# Reading a minibinder interface on the mannose-6-phosphate receptor

The starting design was a helical minibinder of 94 residues, set against the strands and loops of an MRH domain from the human cation-independent mannose-6-phosphate receptor. All structures and outcomes described here were predicted by a model, and none was measured in an experiment.

Target sequence: DDCQVTNPSTGHLFDLSSLSGRAGFTAAYSEKGLVYMSICGENENCPPGVGACFGQTRISVGKANKRLRYVDQVLQLVYKDGSPCPSKSGLSYKSVISFVCRPEARPTNRPMLISLDKQTCTLFFSWHTPLACEQ

Starting binder sequence: SEGEKKLRDFLKRLLKTMNNMSFVDFLRVVIQMLKDEKAEKELKRLADEAEKVFKTDDKKKQRKIYQGVEKTARKAGMNIFADFVVAVEKKNLN

The two are predicted to dock like this:
């Protein structure tokens, strides 16, 4: 687990470690709310071990890891086991961060929240970056 | 159940540091994942009202906010969260 993954079909190595760091990034989840997030590591604005959290409440939306995945041609980082979800007992918050190839994008572009799955208490983020490109 | 126990334990820890304004912040987080459309609309209205009311010293209006949130949460089947709301009201308004 090192923030890297190889496309088994092409042999290309994806490496997102240059996006890592405790300072991390922010993404809006609503008009008034932010999520703090680090890639492949914990965020300094969140509780220990947490990779992403709601900004004002510090409520975890997933534990940090370096387990980058390439499944079905999608490059993803999944932070699981967040705080319990109050709207649906038995579930915890989870974040799925998808990285999308954008050859001309700046490497430091922000992640963007693209949807919420209320049935699973999951936040889905997209990050456009040349680091997700094979060329 | 284990999931319910985890939620109760989490809310007990959150209660220790919860004040009126941080309650509004938390309520807005809860609303984002709420499937019940009627409850979502009412809780959003209450959160907006609470931002104004909690900046005042009017404890009667503050209590009505907590009571409205509790009632709406219970109607939506969120009894553990509703119990937490009662506890926050008691802590913050005595």

The binder's second helix ran through the middle of the site. Its Phe26 and Val30 rested on target Pro86, its Val29 met target Phe54, and its Met33 reached in among target residues including Cys85, Tyr93, Leu116 and Leu123. From the first helix, binder Leu7 and Phe10 lay against the target loop around Pro84, while on the third helix, binder Glu40 formed a salt bridge with target Lys118.

A script chose the replacements. Each trial was made from, and compared with, the parent sequence, meaning the best design up to that point.

## The face of the second helix

The first trial, Gln32→Lys/Met78→Val, was predicted to bind far more weakly than the starting design. Binder Gln32 had rested on target Tyr29, and binder Met78 on target Ser87, but the variant could not be placed reliably on the target. A new positive charge on this face may have been unwelcome, or valine may have been too short to stand in for methionine. The two effects could not be separated.

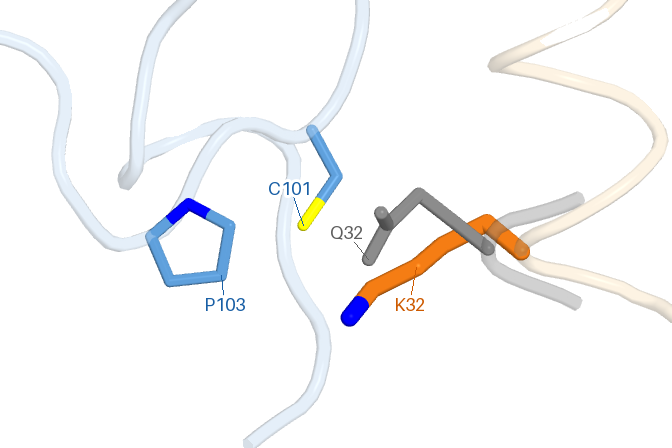
Binder Gln32→Lys near target Cys101 and Pro103, with the old binder laid onto the new pose, the old side chain in gray, the new one in orange and target residues in blue. Each close-up shows one of several predicted models, with close polar atoms joined by dashes; the text follows the consensus of the predictions, so the two can differ.

Val29→Tyr brought a large predicted loss. The binder's valine had sat against target Phe54, and with tyrosine there was no dependable binding arrangement. A long, rigid aromatic side chain probably needed more room than this spot offered.

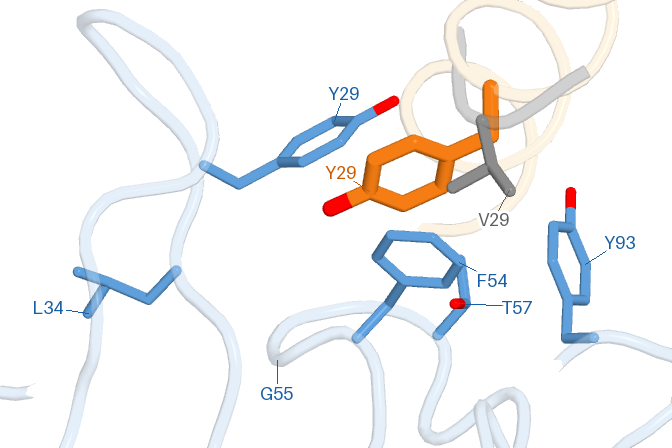
Binder Val29→Tyr with target Tyr29, Phe54, Thr57 and Tyr93.

With Val30→Phe, predicted binding was much weaker. Binder Val30 had touched target Pro86, and the model found no convincing pose once it was replaced. Aromatic rings often stack well on proline, but here the added bulk may have held the helix away from the loop.

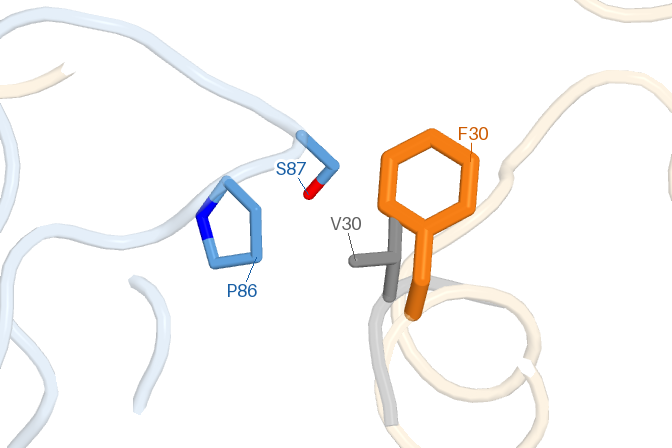
Binder Val30→Phe beside target Pro86 and Ser87.

The pair Phe26→Met/Val30→Ser was expected to make a far weaker binder. Both original residues had covered target Pro86, with binder Phe26 also reaching target Ile59, and the variant's position was uncertain. Trading a flat ring for a flexible chain and a nonpolar group for a hydroxyl plausibly eroded this hydrophobic patch, although neither replacement was tested alone.

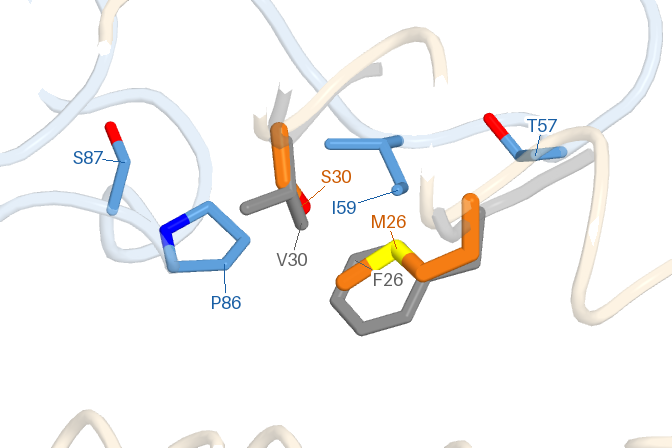
Binder Phe26→Met/Val30→Ser with target Thr57, Ile59, Pro86 and Ser87.

Val29→Ile was predicted to bind more tightly, and this variant became the parent sequence. Like valine, the binder's isoleucine lay against target Phe54, so no new partner explained the gain. Isoleucine keeps valine's branched shape and adds one carbon, which may have improved the fit without demanding the space of a tyrosine.

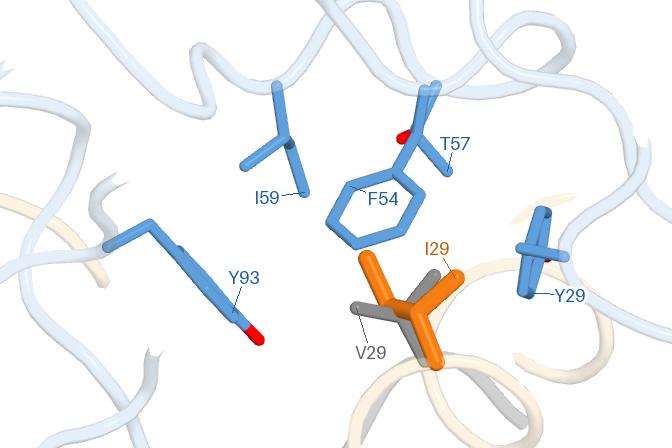
Binder Val29→Ile among target Tyr29, Phe54, Thr57, Ile59 and Tyr93.

## The helix tip and the loop beside target Lys118

Lys35→Asn left predicted binding about the same and was not kept. The binder's asparagine leaned on target Lys118 as its lysine had, although binder Met33 lost touch with that residue. This loop position seemed able to do without a long, positively charged side chain.

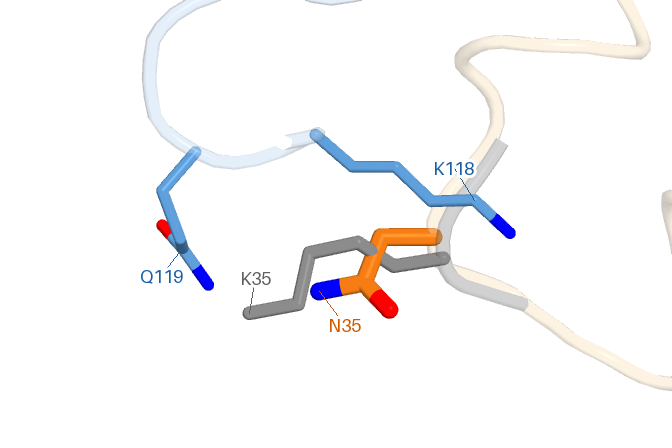
Binder Lys35→Asn next to target Lys118 and Gln119.

One residue away, Leu34→Val gave a predicted gain and joined Ile29 in the parent sequence. Before and after, binder residue 34 made a backbone hydrogen bond to target Lys118, so the contacts did not account for the difference. The smaller, branched side chain may have favored a loop shape suited to that bond.

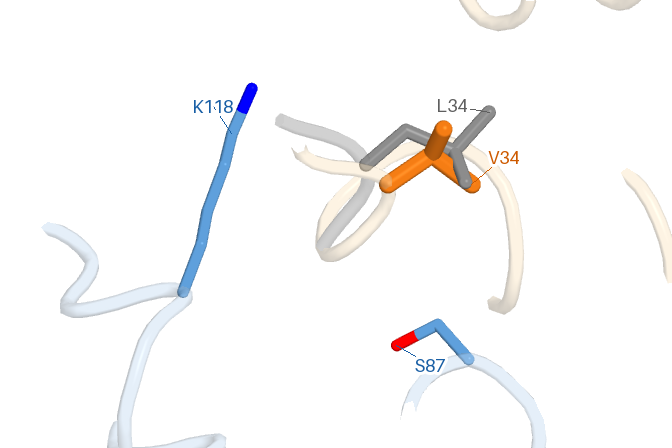
Binder Leu34→Val with target Ser87 and Lys118.

Met33→Ala was predicted to bind far more weakly. The binder's methionine had nestled among target Cys85, Tyr93, Lys118, Cys121, Thr122 and Leu123, with a backbone hydrogen bond to target Ser87. The alanine variant had no trustworthy pose. Methionine can bend to fill an irregular, largely nonpolar pocket, and a lone methyl group presumably left most of that space empty.

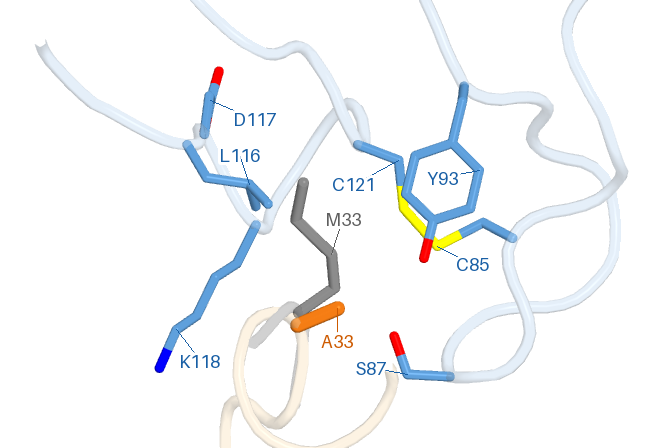
Binder Met33→Ala amid target Cys85, Ser87, Tyr93, Leu116, Lys118 and Cys121.

At the same position, Met33→Ser also produced a large predicted loss. The backbone hydrogen bond to target Ser87 survived, but the side chain's packing vanished, and binder Lys35 no longer rested on target Gln119. Taken with the alanine result, this suggested that the backbone bond could not make up for an unfilled pocket.

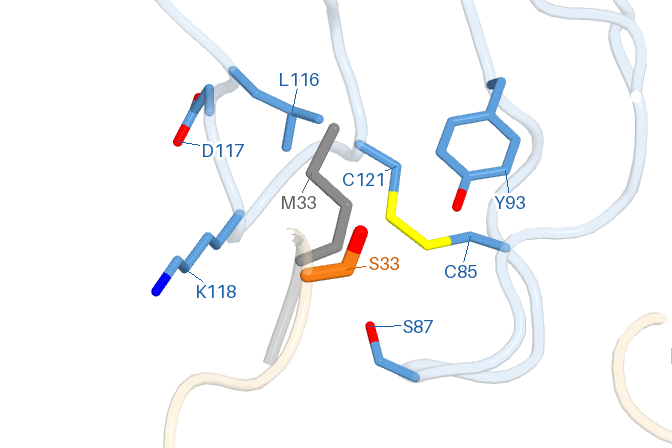
Binder Met33→Ser with target Cys85, Ser87, Tyr93, Leu116, Lys118 and Cys121.

## The edge at target Gln56

Predicted binding was much weaker after Asp25→Ser. The binder's serine stayed against target Gln56, as the aspartate had, and even added a hydrogen bond to it. Elsewhere, binder Ile29 gained contact with target Tyr29 and binder Glu51 with target Lys32, while binder Leu7 came away from target Pro84 and Ser89, and binder Gln32 from target Tyr29. The binder appeared to have shifted, at a cost that a new hydrogen bond did not repay.

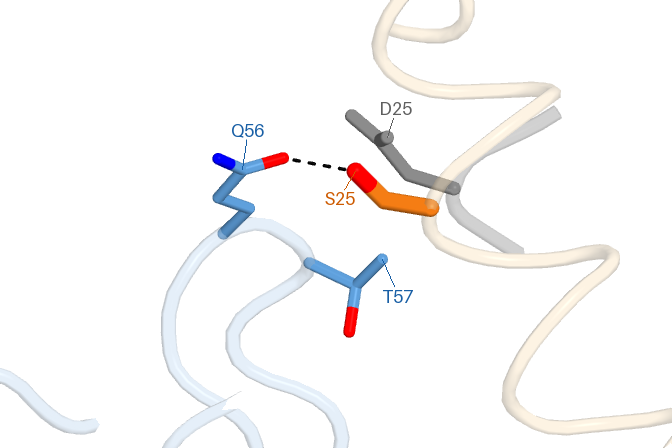
Binder Asp25→Ser beside target Gln56 and Thr57.

Asp25→Thr was likewise expected to give a far weaker binder. Where the parent sequence had held Asp25 against target Gln56, this variant could not be positioned with confidence. Serine and threonine both remove a negative charge, so the carboxylate may have mattered, though it had shown no salt bridge to the target.

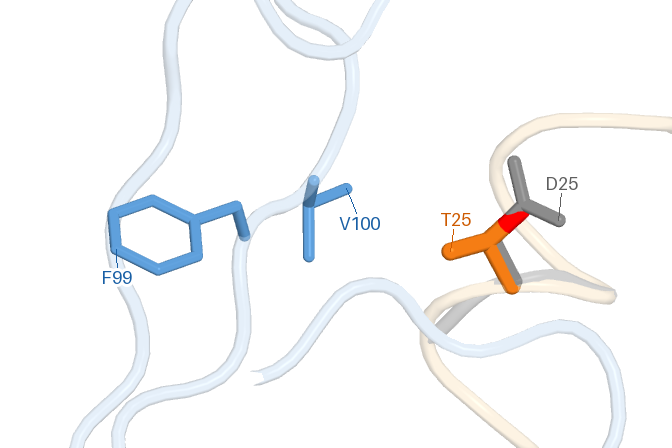
Binder Asp25→Thr near target Phe99 and Val100, with the old binder laid onto the new pose.

## Around target Ser89, Phe54 and Lys118

Glu4→Asp/Gln32→Leu was predicted to bind far more tightly, and both replacements entered the parent sequence. Binder Glu4 had only grazed target Ser89, whereas the shorter aspartate engaged it through backbone and side-chain hydrogen bonding. Binder Leu32 kept the glutamine's contact with target Tyr29 and extended it to target Phe54 and Leu116, a nonpolar surface that should suit leucine better than an amide. Either change, or both, could have supplied the gain.

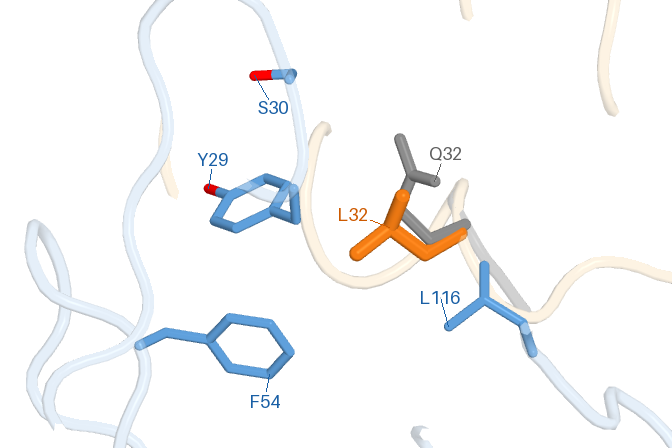
Binder Gln32→Leu with target Tyr29, Ser30, Phe54 and Leu116.

Gly3→Tyr led to a slight predicted loss. The binder's glycine had brushed target Ser89 and Gly90, and the tyrosine settled on the latter. However, binder Leu7 lost target Ser89, and the backbone hydrogen bond to target Ser87 passed from binder Met33 to Val30. Accommodating the ring may have nudged the binder along this loop.

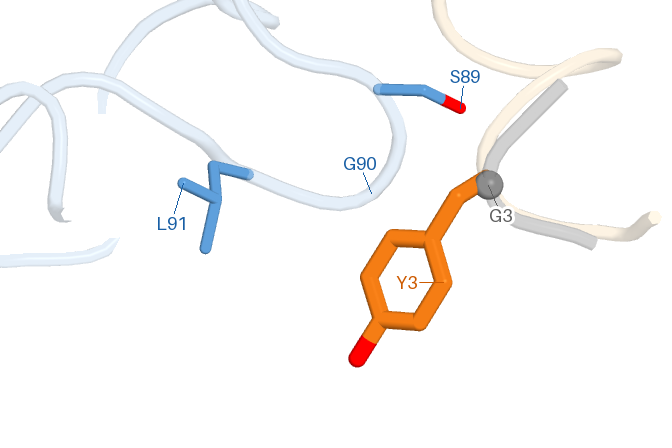
Binder Gly3→Tyr alongside target Ser89, Gly90 and Leu91.

For Lys35→Glu/Glu40→Tyr, the predicted loss was large. Binder Glu35 kept the lysine's contact with target Lys118 and its hydrogen bond to target Gln119, and added a salt bridge to target Lys88. Binder Tyr40, though, found no lasting partner in place of the salt bridge to target Lys118. Binder Met33 also lost target Lys118 and Thr122, and binder Leu7 lost target Ser89. The original charge pair may have helped hold the target's lysine beside the methionine, but this trial could not assign the loss to either replacement.

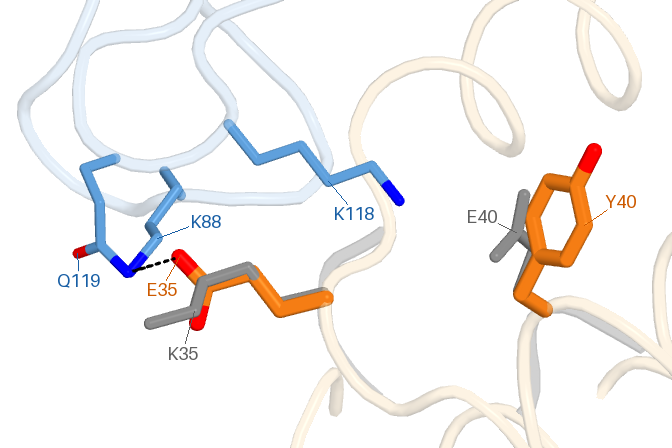
Binder Lys35→Glu/Glu40→Tyr with target Lys88, Lys118 and Gln119.

## The patch around target Ile59

Phe10→Ile made predicted binding much weaker. The binder's ring had spanned target Ile59, Ser83 and Pro84, and without it the model settled on no reliable complex. Isoleucine is also hydrophobic, so the reach and flat shape of phenylalanine were probably what counted.

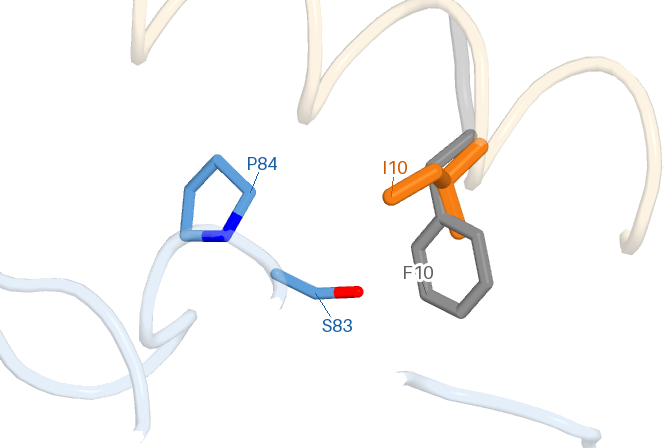
Binder Phe10→Ile near target Ser83 and Pro84, with the old binder laid onto the new pose.

Ile29→Asp was predicted to bind about as tightly as the parent sequence, which kept its isoleucine. By this stage binder Ile29 touched target Tyr29, Phe54, Thr57 and Ile59. Aspartate retained the packing on target Phe54 and made a hydrogen bond to target Thr57 and a backbone hydrogen bond to target Tyr93. Farther off, target Lys32 gained contact with binder Glu51 but came near the like-charged binder Arg28, and binder Lys35 lost its packing on target Lys118. Polar bonds apparently offset the lost nonpolar contact. Across the residues tried here, compact size seemed a firmer requirement than hydrophobicity.

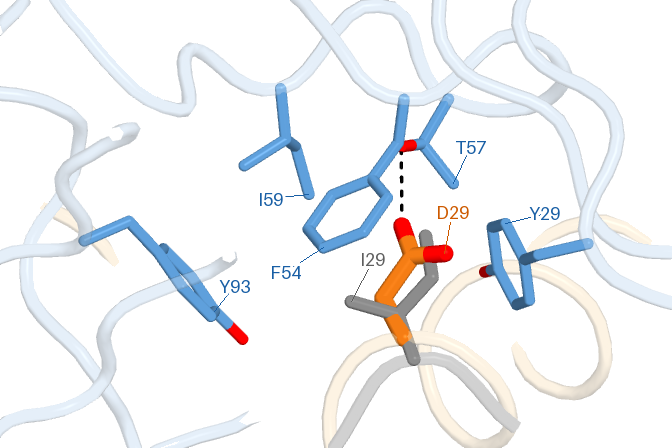
Binder Ile29→Asp among target Tyr29, Phe54, Thr57, Ile59 and Tyr93.

## Along the target loop from Cys85 to Gly90

Ser1→Gln/Gly3→Glu made no appreciable difference to predicted binding and was not carried forward. Binder residue 1 had no stable contact in either form. Binder Glu3 lay more fully against target Ser89 and Gly90 than glycine had, while binder Leu7 lost target Ser89. As with tyrosine at position 3, contact seemed to be redistributed along the loop with no net benefit.

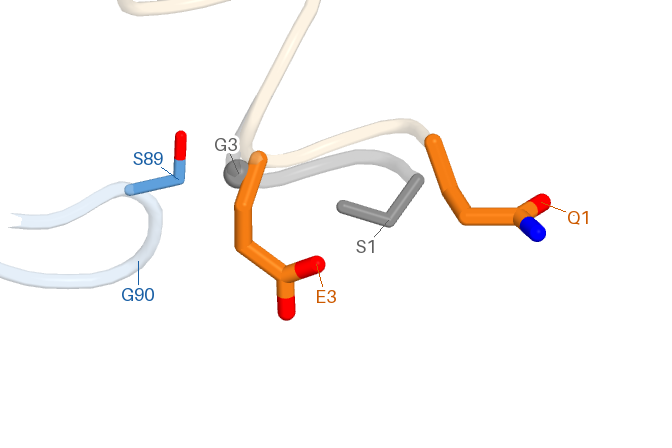
Binder Ser1→Gln/Gly3→Glu with target Ser89 and Gly90.

Met33→Ser, now made in a parent sequence carrying Asp4 and Leu32, was predicted to bind more weakly. The binder's serine kept the backbone hydrogen bond to target Ser87 and added a side-chain one, but gave up the methionine's packing. Binder Asp25 also lost target Gln56, and binder Phe81 lost target Pro86. The penalty was milder than before, perhaps because the added bond or the altered surroundings cushioned it.

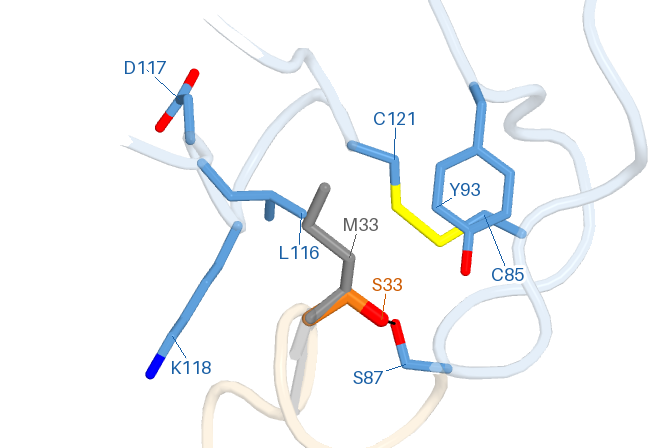
Binder Met33→Ser surrounded by target Cys85, Ser87, Tyr93, Leu116, Lys118 and Cys121.

## The whole interface

The best design overall carried Glu4→Asp/Val29→Ile/Gln32→Leu/Leu34→Val. It was predicted to bind far more tightly than the starting design, and its interface was modelled with confidence.

Final binder sequence: SEGDKKLRDFLKRLLKTMNNMSFVDFLRIVILMVKDEKAEKELKRLADEAEKVFKTDDKKKQRKIYQGVEKTARKAGMNIFADFVVAVEKKNLN

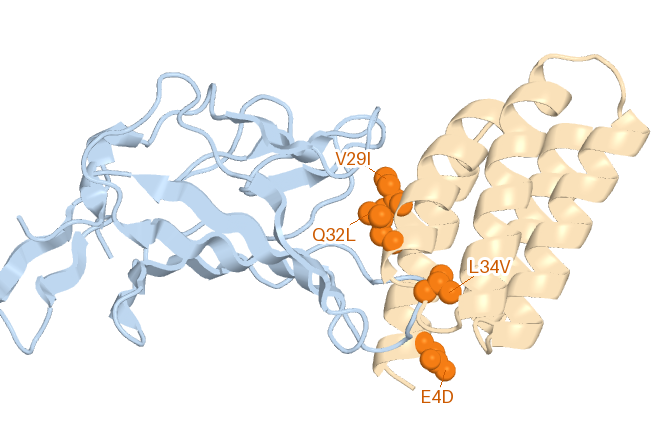
The whole final complex, with the target in pale blue, the binder in pale orange and the side chains that differ from the start as orange spheres.

For this target, the predictions favored a closely fitted, mostly nonpolar center. Binder position 33 did best with a long, flexible methionine in the pocket lined by target Cys85, Tyr93, Leu116 and Leu123, and position 10 with an aromatic ring across target Ile59 and Pro84. Against target Phe54, binder position 29 favored a compact residue: isoleucine improved on valine, and aspartate later roughly matched isoleucine. Binder Phe26 and a small Val30 remained the preferred cover for target Pro86.

Binder Leu32 on the target's aromatic patch and binder Asp4 at target Ser89 were favored as a pair. Around the rim, the predictions preferred binder Asp25 beside target Gln56 and binder Val34 beside target Lys118. Less directly, they also supported keeping the salt bridge from binder Glu40. Binder positions 1 and 3 offered no gain in the variants tried, and position 35 tolerated asparagine.

The replacements to avoid, on these predictions, were bulky rings at binder positions 29 and 30, short side chains at 33, loss of the ring at 10, and serine or threonine at 25. An extra hydrogen bond or salt bridge was no assurance of stronger predicted binding when established packing was lost along with it.